The target is an HTH-like domain-containing protein from Pseudomonadota.

Target sequence: MAITTTLASIGEALEKSPRNGYVAELHLQVIKHHNALQNVTGKEFCEGLGIGTSFGTEFAKMKKIAPRLIQAGLDVDKL

Starting nanobody (VHH), numbered sequentially along the chain: QVQLVESGGGSAQPGGSLRLSCAVSGSTINIAGVGWFRQAPGKQRELVARIYGLLGATNYADSVKGRFTISRDNGWNTVYLQSNSLKPEDSAVYYCNVLRLDVERKTKEDYWGQGTQVTVSS

In silico complex, binder last:
């Protein structure tokens, strides 16, 4: 899946999420799409979504933990 | 904080075209996307198209794919909706929308223009 398609999917999920829950959704979306985001830097991700660069550390954390969550049974298709 | 002015609405024949414009002024900090919604009488407002972020990823409603194209000039100053192959079902008030996401403050805000009428004769 091309990065622009992945970013559009994430943007739509944030748009549809509740006002007070969209940041949690952002974390989940990075976990969900971690394979497609594997070679994407935090700066590229944040600029691509238009959310500023302050999420870069959290982006890296969510990508780092995703494989272990999946190994433990998380089904990313249900996110 | 953000001001939106739509233009380009009007009447068209079936099969015709209109180009809508949205002038965006004020602060563009943390704009995650700019797009177009529409609302016909008696119906809920629905997303038509949106551009997300600096890479310009786009999303379209199924009902307009292949017929409508969202675009922008450099930055967020003007966002366009080129609406081709118009049908009577496209008749609606079209609204420009700015989505601002300030992740540090955890705020999510929508800004709306006043709308521009599109009428496609039946």
């Amino acid at each position: 899946m091309a990065i622009t398609t992945t970013l559009a999917s994430i943007g739509e999920a944030l748009e549809k999420s509740p006002r007070n829950g969209y940041v949690a959704e952002l974390h989940l979306q990075v976990i969900k799409h971690h394979n497609a985001l594997q070679n994407v830097t935090g700066k590229e991700f944040c600029e691509g979504l238009g959310i500023g660069t302050s999420f870069g550390t959290e982006f890296a954390k969510m990508k780092k933990i995703a494989p272990r969550l999946i190994q433990a049974g998380l089904d990313v298709d249900k996110l | 904080q953000v001001q939106l002015v739509e233009s380009g609405g009007g009447s068209a024949q079936p099969g015709g075209s209109l180009r809508l414009s949205c002038a965006v002024s004020g602060s563009t900090i943390n704009i995650a996307g700019v797009g177009w919604f529409r609302q016909a009488p008696g119906k809920q407002r629905e997303l038509v198209a949106r551009i997300y972020g600096l890479l310009g990823a786009t999303n379209y409603a199924d009902s307009v794919k292949g017929r409508f194209t969202i675009s922008r000039d450099n930055g967020w100053n003007t966002v366009y909706l080129q609406s081709n192959s118009l049908k009577p079902e496209d008749s609606a008030v079209y609204y420009c929308n700015v989505l601002r996401l300030d992740v540090e403050r955890k705020t999510k805000e929508d800004y709306w223009g006043q709308g521009t009428q599109v009428t496609v004769s039946s």

All structures and outcomes here are computed predictions, untested by experiment.

Once K106E is introduced, the predicted interaction with the target weakens. In CDR3, Glu106 rests against target Val23 just as lysine did, so the charge reversal gains no partner. Binder Asn59 also trades its hydrogen bond to target Glu12 for one to the Ala8 backbone. The starting design remains the incumbent.

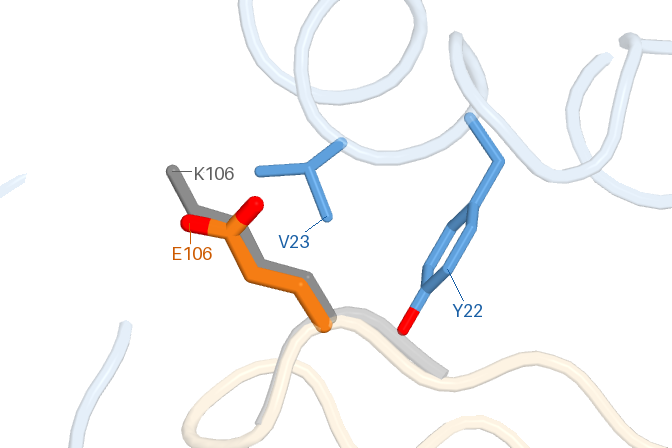
K106E beside target Tyr22 and Val23, with the old side chain gray, the new one orange and target residues blue. Here and below, any dashes link polar atoms that lie close in one sampled model; the text follows the consensus of the predictions, so the two can differ.

With A32T in place, the binder is predicted to outperform the incumbent. Ala32 in CDR1 only grazes target Leu49, Gly50 and Ile51, whereas threonine hydrogen-bonds to the Gly50 backbone. A short hydroxyl side chain seems well suited to this loop, where glycine leaves the main chain accessible. Binder Leu55 also reaches target Ile3. A32T is carried forward.

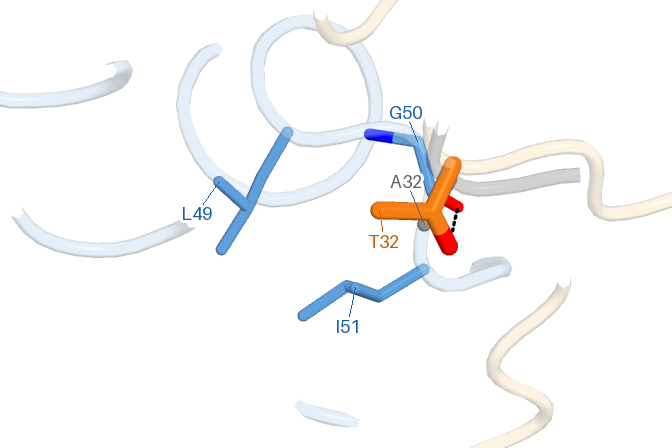
A32T with target Leu49, Gly50 and Ile51.

If N59Y/E104D is engineered into this binder, the target is expected to find it a looser partner. Tyr59 in CDR2 keeps the hydrogen bond to target Glu12 and adds packing there, while Asp104 in CDR3 hydrogen-bonds to target Ser54 instead of packing against it. Binder Leu55 loses target Ile3. This design alone cannot assign the blame, and the pair is dropped.

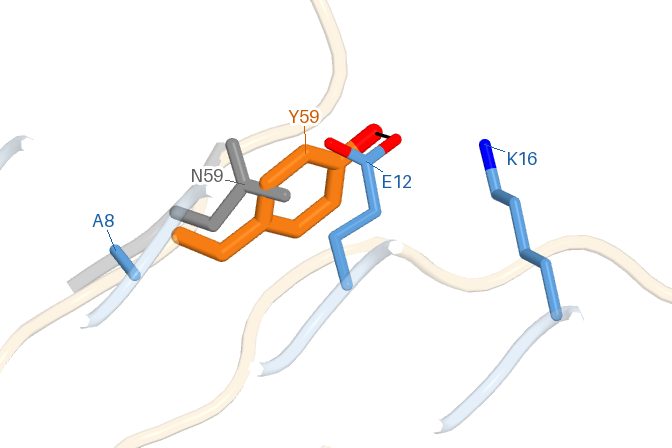
N59Y with target Ala8, Glu12 and Lys16.

Once L54A/K106E is introduced, modelled binding weakens. Ala54 in CDR2 preserves the main-chain hydrogen bond with target Glu47 but gives up leucine's packing on it. Glu106 still only leans on target Val23, so nothing appears to compensate. Neither substitution is kept.

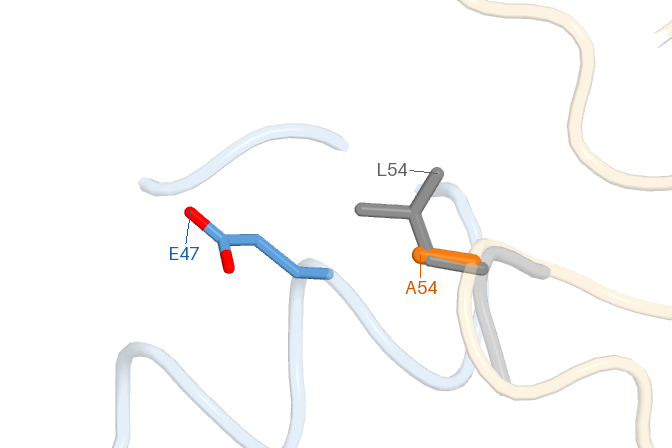
L54A with target Glu47.

With N59Y/K106E in place, the predicted binding falls far below the incumbent's. Tyr59 packs on target Glu12 without hydrogen-bonding to it. Glu106 adds contact with target Asn20 and hydrogen bonds to the Tyr22 and Val23 backbone, but binder Asp102 loses its own backbone bond to Tyr22, and binder Leu101 leaves target Ile51. The new bonds may come at the cost of how CDR3 sits.

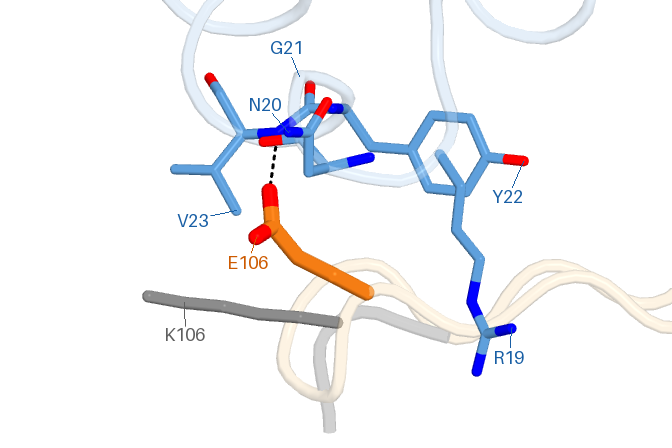
K106E with target Arg19, Asn20, Gly21, Tyr22 and Val23.

If E104D alone is engineered in, the target is predicted to find the binder a looser partner. The shorter acid again exchanges packing on target Ser54 for a hydrogen bond, and binder Leu55 again loses target Ile3. Glutamate's extra methylene apparently helps, and this substitution could account for the earlier N59Y/E104D result.

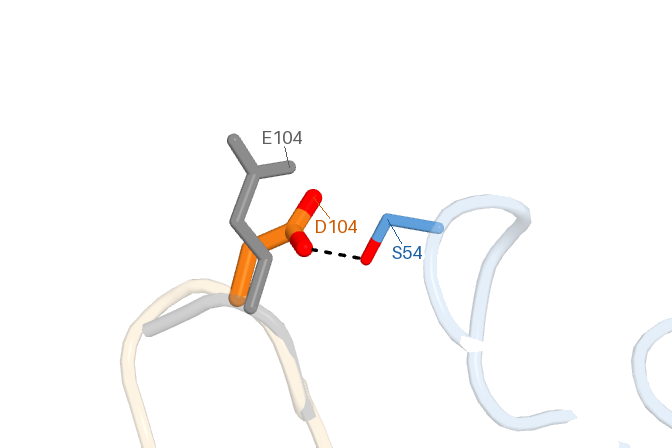
E104D with target Ser54.

Once E104D/K106E is introduced, the computed interaction weakens. Asp104 bonds to target Ser54 and Glu106 stays on target Val23, but binder Val103 comes away from Val23 and Leu26. Each substitution is also unfavorable alone, and the A32T design stays the incumbent.

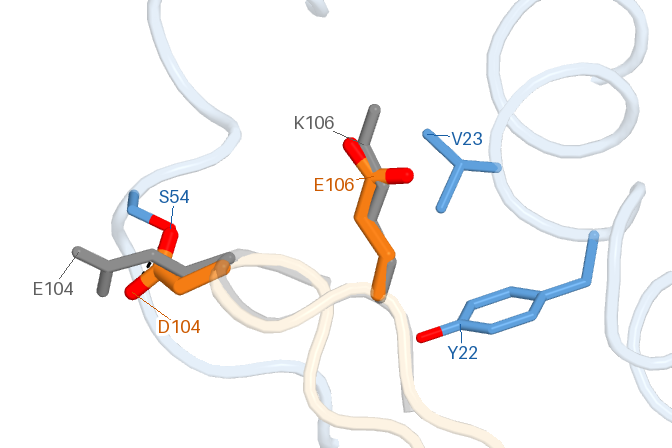
E104D/K106E with target Tyr22, Val23 and Ser54.

With N59Y/D110F in place, the design is predicted to surpass the incumbent. Tyr59 both packs on and hydrogen-bonds to target Glu12. In CDR3, Asp110 had no lasting contact, whereas Phe110 packs on target Glu15, as does the binder's framework Leu47, although binder Leu55 loses target Ile3. Replacing an acid near Glu15 with a ring plausibly removes repulsion and covers the glutamate's aliphatic stem. The individual contributions are unresolved, and both substitutions are carried forward.

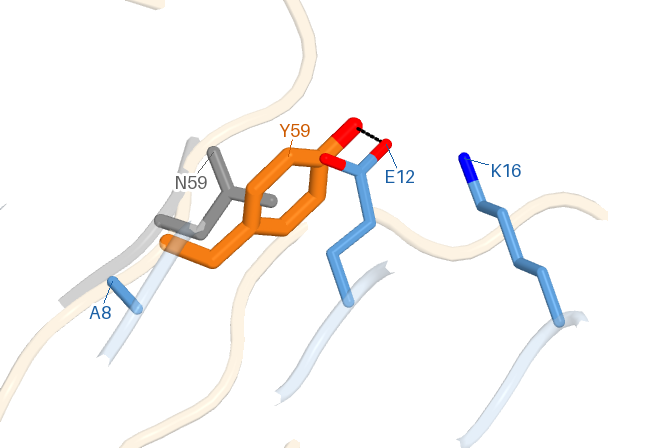
N59Y with target Ala8, Glu12 and Lys16.

If L54A/K106E is engineered into this new incumbent, the target is expected to find it a tighter partner. This time Ala54 retains both the main-chain bond and the packing with target Glu47. Glu106 makes a backbone hydrogen bond to target Arg19 and lies against Tyr22 as well as Val23, and binder Glu104 gains a bond to target Ser54. These gains seem to outweigh the packing lost between binder Val103 and target Phe55, and between binder Lys108 and target Glu15. The same pair was unfavorable before, so its value evidently depends on the surrounding sequence. Both are kept.

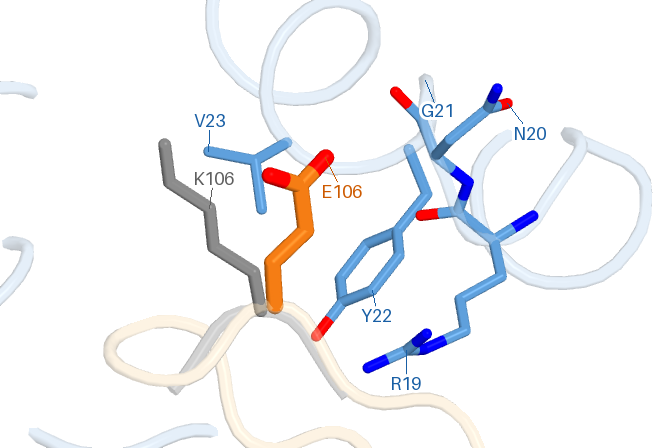
K106E with target Arg19, Asn20, Gly21, Tyr22 and Val23.

Once L55F/L99G is introduced, the predicted interaction weakens sharply. Phe55 in CDR2 adds target Leu7 to its contact with Gly48, but Gly99 in CDR3 has no side chain to replace leucine's packing on target Glu15. Binder Leu47 also leaves Glu15, and binder Thr32 loses its bond to target Gly50. Either the cavity or the larger ring could be responsible, and the pair is discarded.

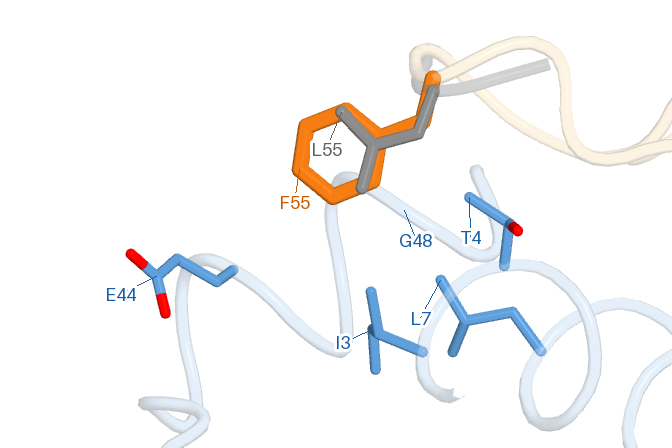
L55F with target Ile3, Thr4, Leu7, Glu44 and Gly48.

With G53W/F110L in place, the binder is modelled as far inferior to the incumbent. Gly53 in CDR2 skims target Glu47 through Gly50, and tryptophan finds no stable contact there. Leu110 fails to hold target Glu15, which also loses packing from binder Leu47 and Arg50 and its hydrogen bond from binder Tyr52. The thinner cover on Glu15 is a likely cost, though either substitution could cause it.

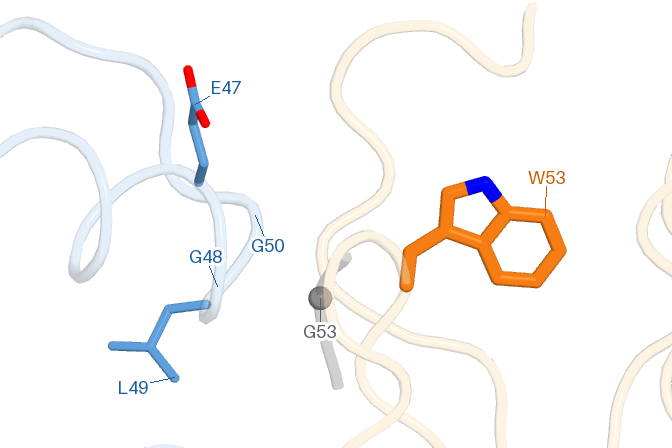
G53W with target Glu47, Gly48, Leu49 and Gly50.

If A57Q/F110H is engineered in, the target is predicted to find the binder a much looser partner. Ala57 in CDR2 fits against target Thr4, Leu7 and Ala8, and the longer glutamine trades Leu7 for Thr5. His110, smaller and more polar than phenylalanine, scarcely reaches target Glu15. Binder Leu47 leaves Glu15 too, and binder Tyr59 loses the hydrogen bond to target Lys16 that it makes in the incumbent. Poorer fit at either site could contribute.

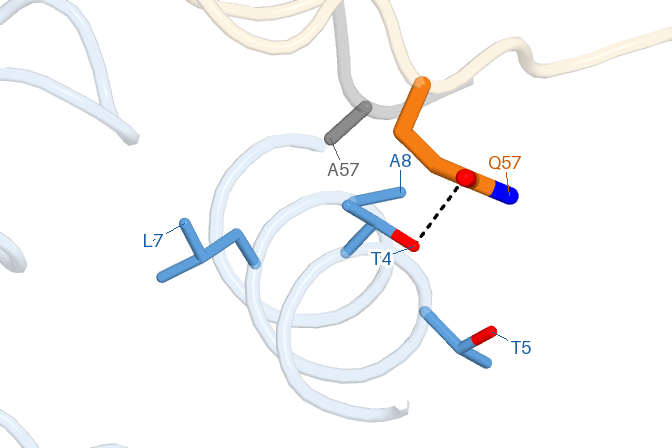
A57Q with target Thr4, Thr5, Leu7 and Ala8.

Once I31Q/E104R is introduced, computed binding weakens. Position 31 in CDR1 stays marginal to target Gly50 with either side chain, but neighboring Thr32 loses both its bond and its packing there. Arg104 merely brushes target Ser54, which glutamate both packed on and bonded to. New packing elsewhere, including binder Val103 on target Phe55, apparently does not make up for these losses.

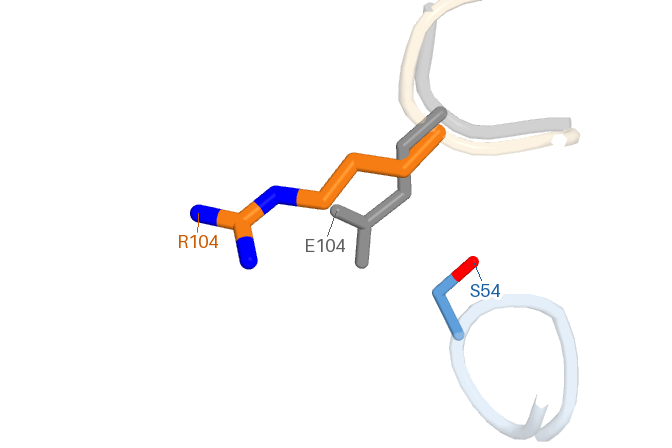
E104R with target Ser54.

With T32Q/K108Y in place, the design is predicted to fall far short of the incumbent. The complex cannot be placed reliably, so its contacts are unknown. The pair removes Thr32, which bonds to the target Gly50 backbone, and CDR3 Lys108, which bonds to the backbone of target Leu14, Glu15 and Ser17 and packs on Arg19 and Tyr22. A lysine amine suits the carbonyls exposed at a helix end, a role tyrosine is unlikely to fill, but neither substitution is tested alone.

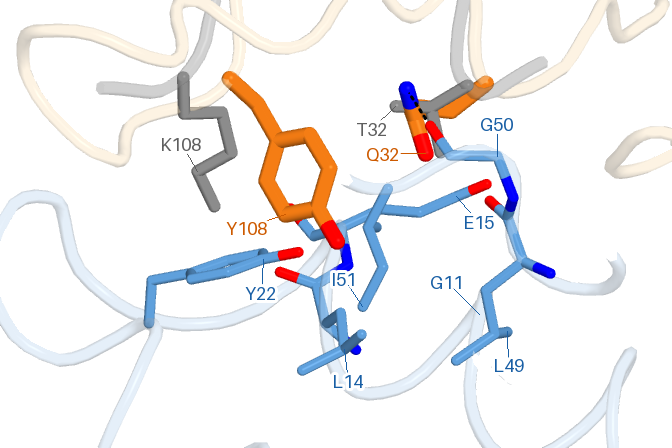
T32Q/K108Y with target Gly11, Leu14, Glu15, Tyr22, Leu49, Gly50 and Ile51.

If E106G is engineered in, the target is expected to find the binder an essentially unchanged partner. Glycine keeps only faint contact with target Arg19, Tyr22 and Val23. The glutamate's contacts therefore look dispensable, and the earlier gain may owe more to removing lysine or to L54A. The incumbent keeps Glu106.

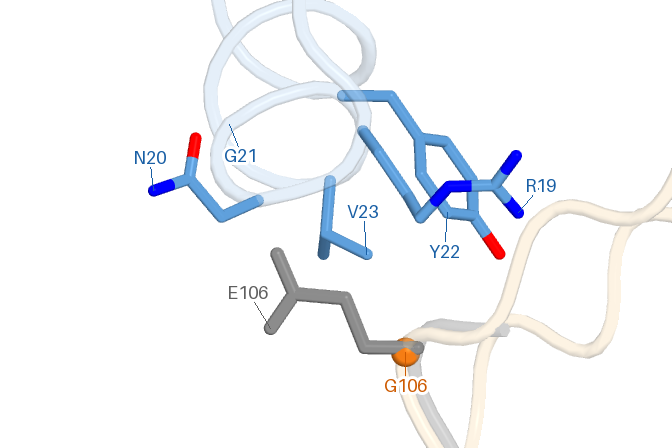
E106G with target Arg19, Asn20, Gly21, Tyr22 and Val23.

Once Y59Q is introduced, the predicted interaction weakens. Glutamine packs on and hydrogen-bonds to target Glu12 but lacks tyrosine's bond to Lys16. Binder Leu47 leaves target Glu15, and binder Tyr52 loses its bond to the Glu12 backbone. In this background, tyrosine's reach and rigid ring seem to support the neighboring contacts, and it stays.

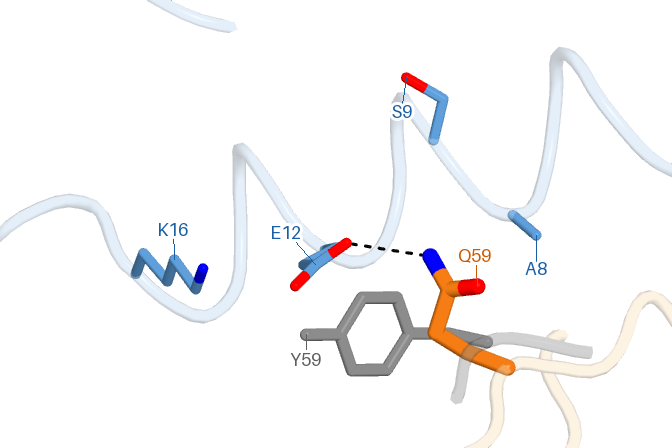
Y59Q with target Ala8, Ser9, Glu12 and Lys16.

With Y52I in place, the binder is predicted to roughly match the incumbent. Tyr52 in CDR2 packs on target Ala8 and Gly11 and bonds to Glu15 and the Glu12 backbone. Isoleucine gives up all of this and packs on target Leu49, while binder Tyr59 shifts from target Lys16 toward Ala8 and Gly11. The rearranged packing seems to compensate, but Tyr52 is retained.

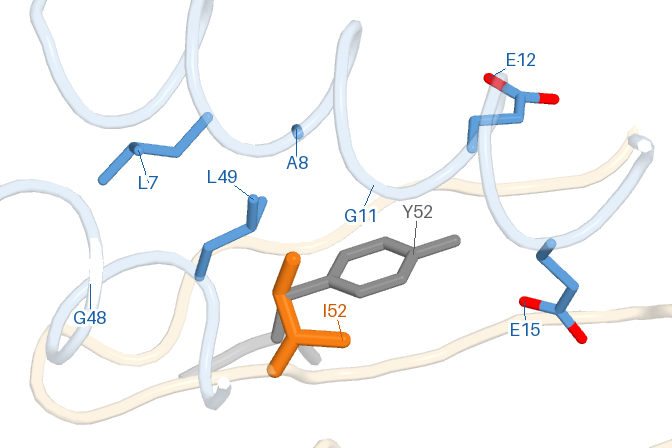
Y52I with target Leu7, Ala8, Gly11, Glu12, Glu15, Gly48 and Leu49.

If Y52S/R105H is engineered in, the target is expected to find the binder a far looser partner. Ser52 only grazes target Gly48 and Leu49, and His105 in CDR3 loses arginine's faint touch on target Arg19. Binder Ala57, Tyr59 and Glu104 each lose a contact as well. Since isoleucine is tolerated at 52, lost bulk is a likelier explanation than lost hydrogen bonds, although R105H may contribute.

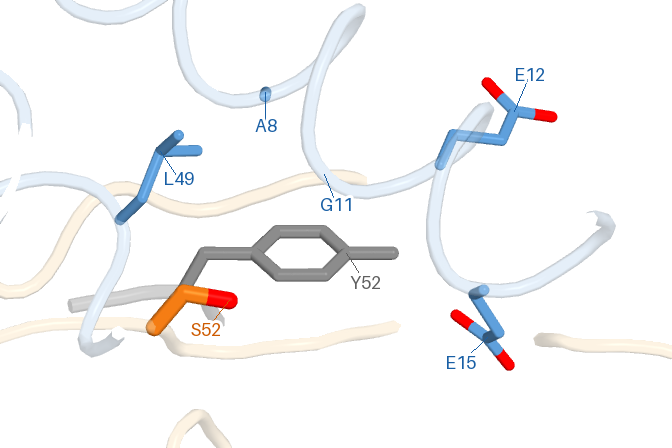
Y52S with target Ala8, Gly11, Glu12, Glu15 and Leu49.

Once V103T is introduced, the modelled interaction persists about unaltered. Threonine, similar in shape to valine but more polar, keeps target Ile51 while releasing Val23 and Leu26. The contacts do not explain why this costs so little, and Val103 stays.

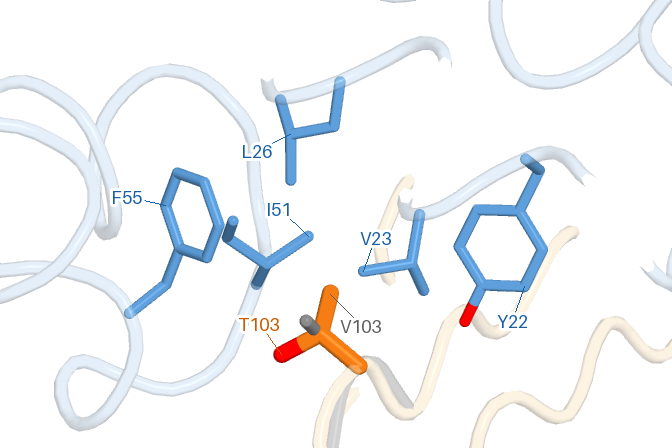
V103T with target Tyr22, Val23, Leu26, Ile51 and Phe55.

The best design overall carries A32T/L54A/N59Y/K106E/D110F. It has a confidently modelled interface and is predicted to bind far better than the starting nanobody.

Final sequence: QVQLVESGGGSAQPGGSLRLSCAVSGSTINITGVGWFRQAPGKQRELVARIYGALGATYYADSVKGRFTISRDNGWNTVYLQSNSLKPEDSAVYYCNVLRLDVERETKEFYWGQGTQVTVSS

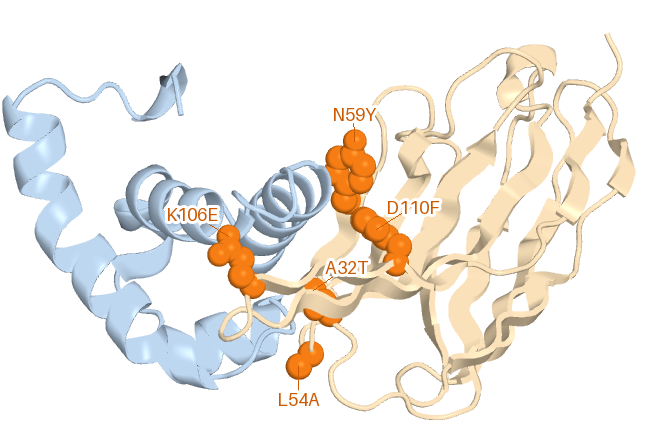
The final complex, with the target pale blue, the binder pale orange and side chains that differ from the start as orange spheres.

The predictions favor a binder that surrounds target Glu15, with a salt bridge from Arg50 and nonpolar cover from Leu47, Leu99 and Phe110. Along the same target helix, they favor a bulky residue at binder position 52, tyrosine at 59 spanning target Glu12 and Lys16, and a small Ala57. The target's backbone supplies further anchors: Gly50 for binder Thr32, Glu47 for the main chain of binder residue 54, and the end of the Glu15 helix for binder Lys108. In CDR3, hydrophobic Leu101 lies against target Leu14, Tyr22 and Ile51, the main chain at 102 and 107 bonds to Tyr22, and glutamate is preferred at 104, facing target Ser54.

Binder position 103 tolerates threonine and 106 tolerates glycine, though the effect of glutamate at 106 depends on context. The predictions disfavor aspartate at 104 and glutamine at 59. On evidence from paired substitutions only, they also disfavor shrinking 99 or 110, putting serine at 52 or arginine at 104, enlarging 53, 55 or 57, and replacing Thr32 and Lys108 together.